SsgA is a sporulation protein from Streptomyces. The site considered here spans a set of strands, their neighboring loops and a largely hydrophobic helical stretch near the C-terminus.

The target sequence is: MSIPVTLVETDPWPFTVLRCTAHLVRDQGPLAPFGLSLRYSVHDPFAVRVLLEAGTAAVTWTLSRDLLLRSLLGRDGMGDVAAWPVARGLGADVVQVRLGPPGGGAVIEIAHDVLSRWLEVTRRLSPVGEESRHIDWDAVTRVLLDADTG

The starting design is a 94-residue minibinder: SDREFVSRILERLIKAAESLKERASSYSPSEIRELLRLLGVALRAFAHENGLRHIFDSPFSPFESDFGSDSREHLIAALDRIIEKARAFLRALR

Backbone model:
């Protein structure tokens, strides 16, 4: 059994993954490339799971899908995450994402068209505004009622 | 008010997560993971509806591992993080 592929492909909750190279923005010097994976599943329909890999190091973040969708058009986010588009006159447009608090976080960049195309795939899995249809509210209610009776 | 209603739901969610943590040995890891997922997706939905989705943008990984099982230890730590996020949400409503 291939856990990464089989669980994702045969899971009753559909998902999609983007694997690409992203770049770390540095104060000086060339951009540093690293491996980036984005995962979206109707199992957690408001979220995008982010995996950043460099060498043997790996870091995960969870971002709202809305933050990434809005970042294609303008700055969005506050606190520990913000994202915004950057137009390049002679290069491909990008989205920059700050992971960590203002002034102290890392800024990464992802090709704007790559992110945009992938987010469109996520919208085919779960249209914006219809995310809550994938939530089993009866199950949520049972958990809350069990806590009351205790 | 809408604020009071959401606050009561959040208090219930916190209580549910605390109870699950206290009784975690009575559940399999997969049961804890599904309960965590239910609590987490409900919290995100409420935060989204209230313009507070940014609270959940974080290096936050409990039930959200990509594939494979999580250890009971990791799932219990994830309950602490769910509680922390729910309390932050509650503070933001006040």
């Amino acid at each position: 059994m291939s856990i990464p592929v089989t669980l994702v492909e045969t899971d009753p909750w559909p998902f999609t993954v983007l694997r690409c190279t992203a770049h770390l923005v540095r104060d000086q010097g060339p951009l540093a490339p690293f491996g980036l994976s984005l995962r979206y599943s109707v199992h957690d329909p408001f979220a995008v799971r982010v995996l950043l890999e460099a060498g043997t190091a790996a870091v995960t973040w969870t971002l709202s899908r809305d933050l990434l969708l809005r970042s294609l058009l303008g700055r969005d986010g506050m606190g520990d995450v913000a994202a915004w588009p950057v137009a390049r006159g002679l290069g491909a447009d990008v989205v920059q994402v700050r992971l960590g608090p203002p002034g102290g976080g890392a800024v990464i960049e992802i090709a704007h068209d790559v992110l945009s195309r992938w987010l469109e795939v996520t919208r085919r899995l779960s249209p914006v505004g219809e995310e809550s249809r994938h939530i089993d509210w009866d199950a949520v209610t049972r958990v809350l009622l069990d806590a009351d009776t205790g | 008010s809408d604020r009071e209603f959401v606050s009561r739901i959040l208090e219930r969610l916190i209580k549910a997560a605390e109870s699950l943590k206290e009784r975690a040995s009575s559940y399999s890891p997969s049961e804890i993971r599904e309960l965590l997922r239910l609590l987490g997706v409900a919290l995100r939905a409420f935060a989204h509806e209230n313009g507070l989705r940014h609270i959940f943008d974080s290096p936050f990984s409990p039930f959200e591992s990509d594939f494979g099982s999580d250890s009971r230890e990791h799932l219990i730590a994830a309950l602490d993080r769910i509680i922390e996020k729910a309390r932050a949400f509650l503070r933001a409503l006040r």

The binder's first two helices meet the helical stretch, while its third helix and the following loop reach across the strands. All structures and binding outcomes here are computed, not measured. Each mutant is built on and compared with the reference, the best design so far.

L38N+L39E+F56M+E64Y greatly underperforms the starting design in silico. In the second helix, L38 packs against target A139 and V140, a contact that polar asparagine gives up. E39 only grazes the target, M56 makes no lasting contact, loop residue Y64 finds target T62, and the binder shifts. Lost hydrophobic packing is a plausible cause, but no single mutation can be blamed.

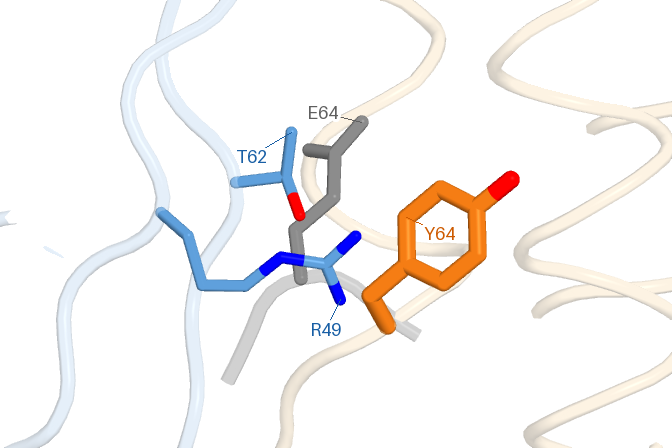
E64Y near target R49 and T62, with the old binder overlaid on the new pose, the old side chain gray, the new one orange and target residues blue. These views use one predicted model apiece and draw its polar contacts as dashes; the text follows the consensus of the predictions, so the two can differ.

S58Y leaves predicted binding essentially unchanged. This loop position trades a backbone hydrogen bond with target T62 for packing against target D80, perhaps an even exchange. The reference stays.

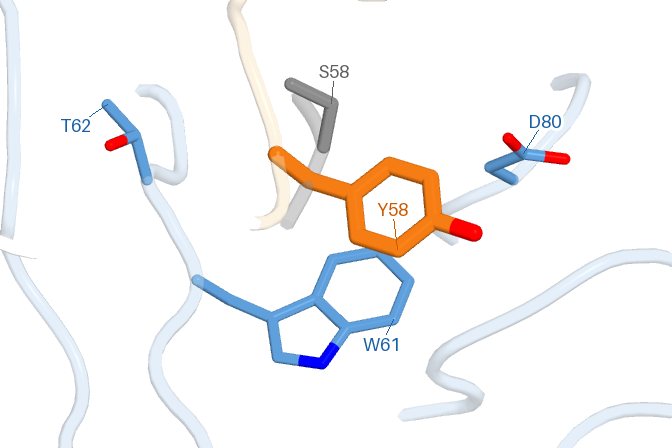
S58Y beside target W61, T62 and D80.

L38F is expected to be a much weaker binder. The ring keeps leucine's partners and adds target V143, while binder R37 loses its hydrogen bond to the backbone of target H43. The patch may need leucine's shape as well as its hydrophobicity.

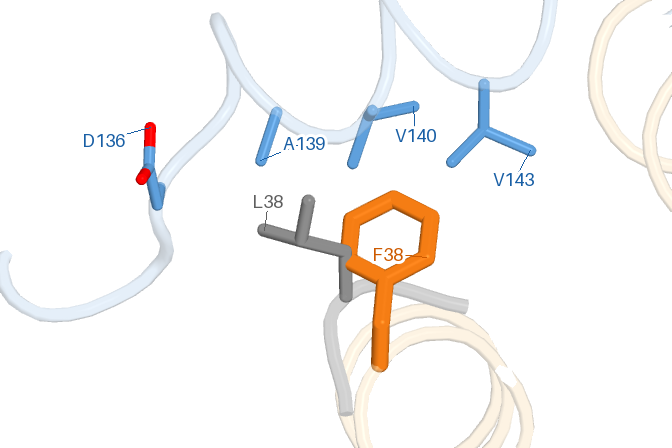
L38F with target D136, A139, V140 and V143.

With R12Q, in the first helix, predicted binding is about the same. A hydrogen bond replaces the salt bridge to target D148, and glutamine also packs against target L144 and bonds to its backbone. These contacts seem to compensate for the missing charge, but the mutation is not kept.

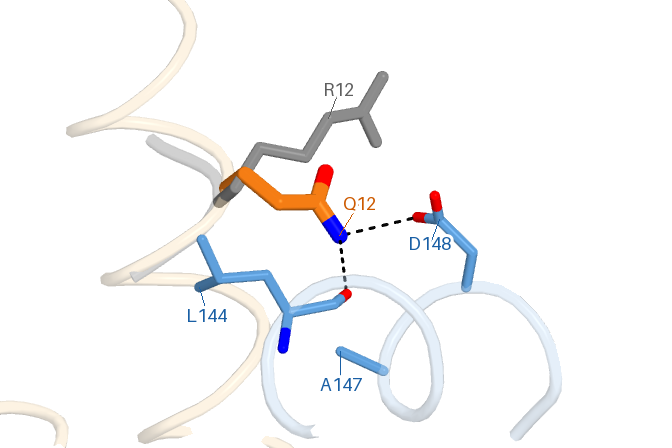
R12Q with target L144, A147 and D148.

A45V+H48Y+D57Y+P59Y sharply reduces predicted binding. In the second helix, V45 adds target I135 to its contacts, while Y48 loses histidine's hydrogen bond to target D66. In the loop, Y57 gives up aspartate's bond to the backbone of target S64, and Y59 leaves target W61. The binder moves, possibly to accommodate four larger side chains.

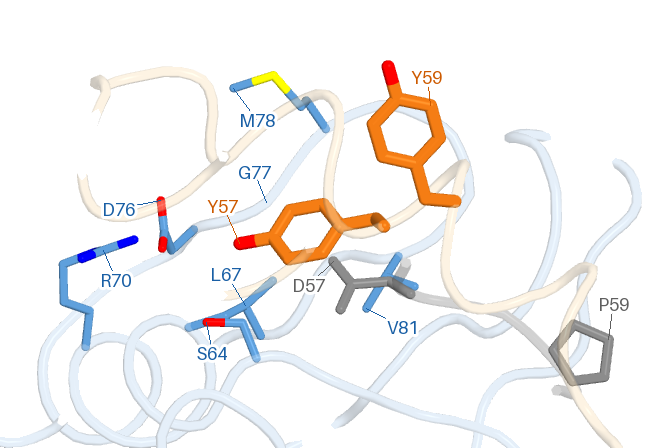
D57Y and P59Y, shown with target S64, L67, M78 and nearby residues.

F56Q, in the third helix, underperforms in silico. Phenylalanine only brushes target T62, and glutamine is similarly peripheral, so direct contacts explain little. Elsewhere, binder F46 loses target W137, suggesting that the ring at 56 helps position other residues.

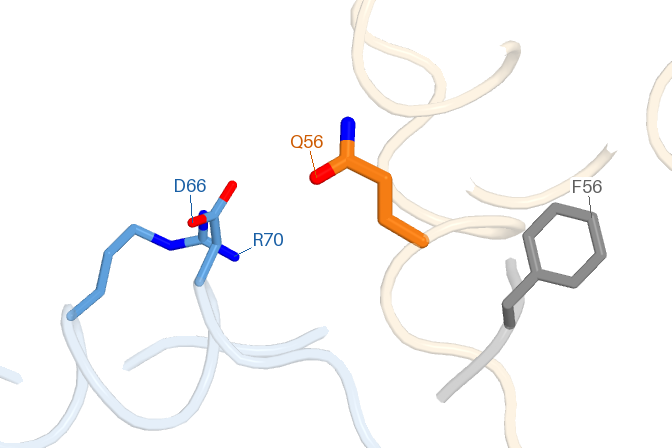
F56Q near target D66 and R70, with the old binder overlaid on the new pose.

Predicted binding is reduced by R37E. Arginine in the second helix donates a hydrogen bond to the backbone of target H43. Glutamate cannot do that and only skims target R49, apparently too little to compensate.

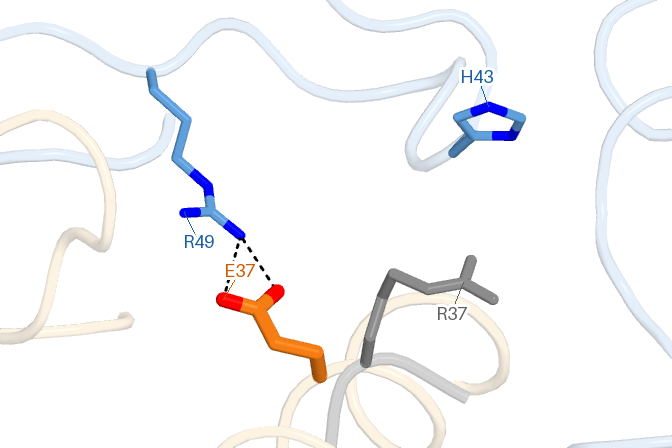
R37E with target H43 and R49.

P59I is expected to bind much more weakly. The loop proline rests against target W61, whereas isoleucine finds no stable partner. The binder shifts, and its D57 loses target S64 and V81. Proline's rigid ring may help hold the loop against the strands.

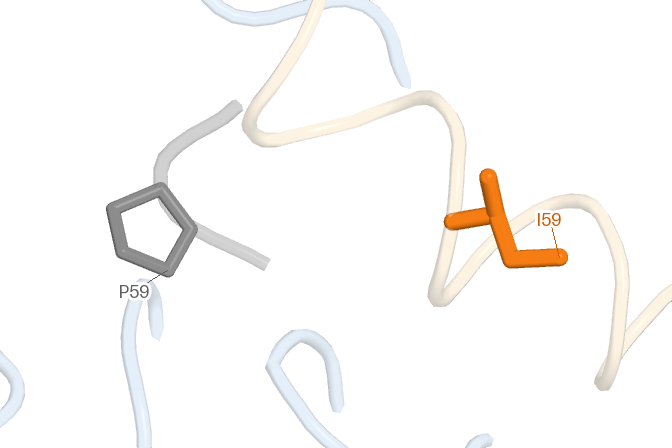
P59I, with the old binder overlaid on the new pose.

R12H+L38W+F63Y+S65R falls far behind the reference in silico. H12 swaps the salt bridge to target D148 for a hydrogen bond, and bulky W38 extends to target V8 and D136. In the loop, Y63 loses target D44 while R65 gains target T60. As with L38F, binder R37 loses its hydrogen bond, which hints at trouble with aromatics at 38 without isolating the cause.

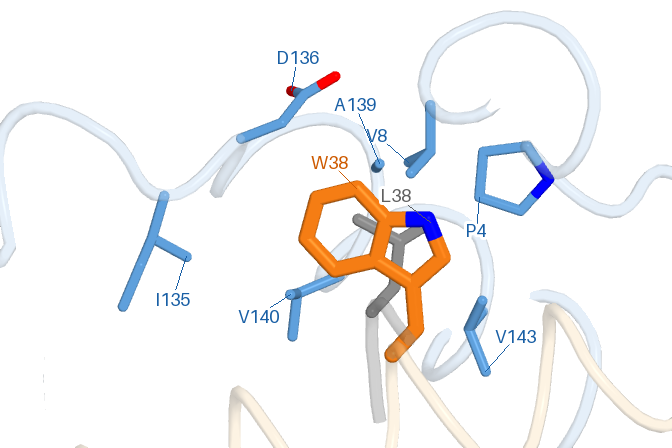
L38W among target residues including V8, D136, A139 and V140.

P59M reduces predicted binding. Like isoleucine, methionine fails to hold target W61, the binder shifts, and its D57 loses the bond to target S64. Hydrophobicity alone seems no substitute for proline.

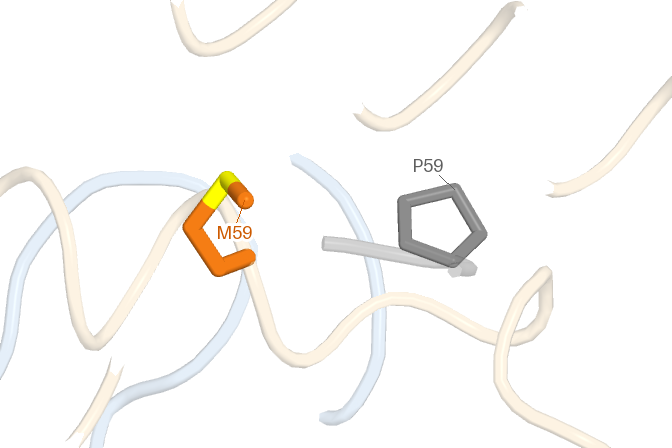
P59M, with the old binder overlaid on the new pose.

A45L underperforms by a wide margin in silico. Alanine in the second helix sits against target F46 and W137. Leucine keeps both and adds target I135, but binder F46 loses its contact with target W137. The larger side chain probably crowds a snug fit.

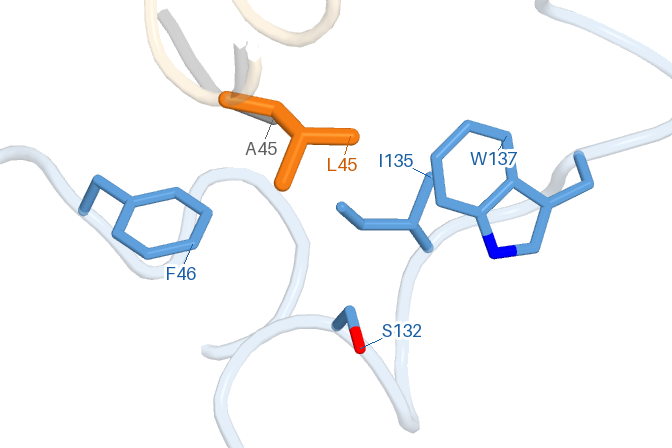
A45L with target F46, S132, I135 and W137.

Predicted binding drops steeply with R12Y. The salt bridge disappears, and tyrosine makes only glancing contact with target L144 and D148. Since glutamine is tolerated, the likely need is a good polar contact with target D148, charged or not.

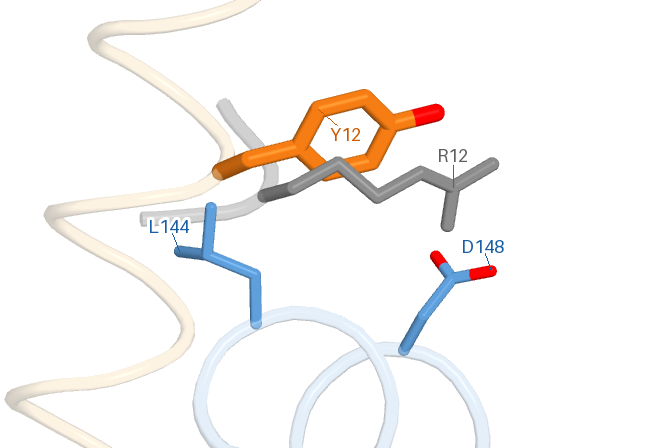
R12Y beside target L144 and D148.

V41A outperforms the starting design in silico and becomes the reference. Alanine packs against target D44 and I135 just as valine does, so the contacts do not explain the gain. It may help by favoring the second helix's fold or by fitting more easily.

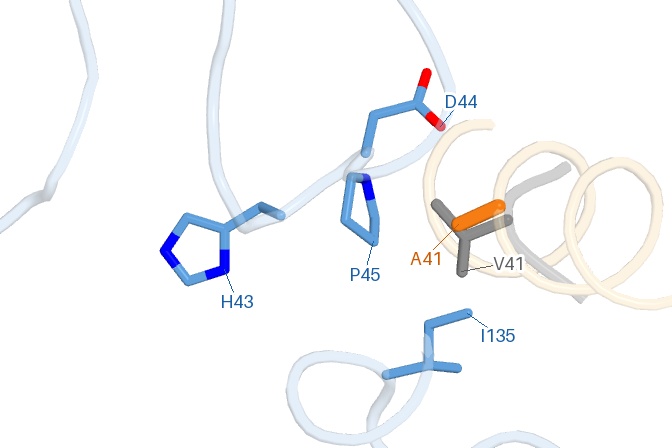
V41A with target H43, D44, P45 and I135.

Added to V41A, S58Y+P59N+F60V+G68F improves predicted binding, and all four loop mutations join the reference. Y58 keeps the backbone bond to target T62 and also packs against it. N59 retains target W61, unlike isoleucine or methionine, and hydrogen-bonds to the backbone of target T60. V60 moves its backbone pairing from target T62 to T60 and packs along target T60, W61 and T62. F68 makes no persistent contact.

The loop appears to lie along the target strand more effectively. S58Y was neutral in the starting design, so context may matter, but no mutation can be credited individually.

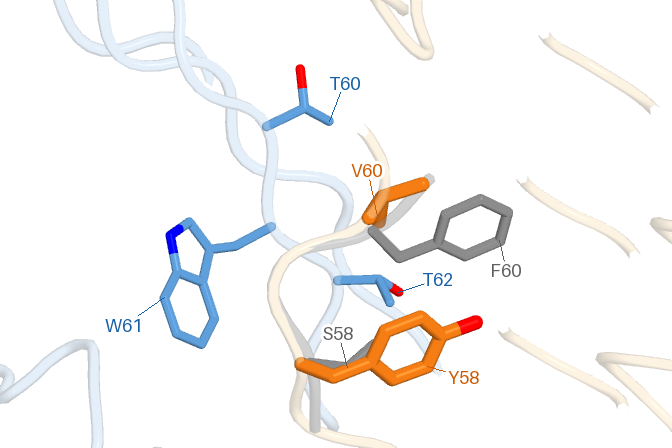
F60V and S58Y with target T60, W61 and T62.

R12F+A41R+A42F+F46V is expected to be a far weaker binder than this new reference. F12 touches target L144 but forfeits the salt bridge. R41 leaves target I135 for H43 and D44, F42 puts a ring against target W137 and V140 where alanine sufficed, and V46 loses target W137. The binder shifts, plausibly from crowding and lost anchors together, and the mutant is dropped.

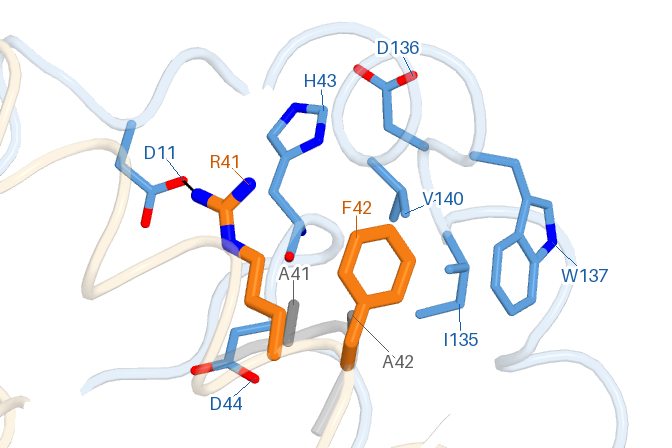
A41R and A42F among target residues including H43, D44, I135, W137 and V140.

The best design overall is V41A+S58Y+P59N+F60V+G68F, which outperforms the start in silico and has a confidently predicted interface.

Its sequence is: SDREFVSRILERLIKAAESLKERASSYSPSEIRELLRLLGAALRAFAHENGLRHIFDYNVSPFESDFFSDSREHLIAALDRIIEKARAFLRALR

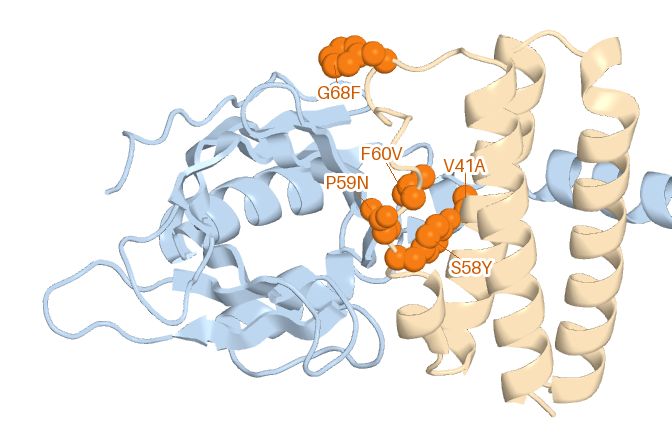
The final complex, with the target pale blue, the binder pale orange and side chains that differ from the start as orange spheres.

Against SsgA, the predictions favor a second helix with a compact hydrophobic face: alanines at binder positions 41, 42 and 45, flanked by L38 and F46, covering target F46, I135, W137, A139 and V140. Around that face, they favor arginine or glutamine at binder position 12 to reach target D148, and R37 to bond with the backbone of target H43. In the binder's loop, they favor D57 bonded to target S64, a residue at 59 that holds target W61, and backbone pairing with target T60 and T62, as Y58, N59 and V60 provide together.

They disfavor aromatics at binder positions 12 and 38, extra bulk at 45, glutamate at 37, glutamine in place of F56, and isoleucine or methionine at 59. A larger side chain can touch more of this target and still yield a weaker predicted binder.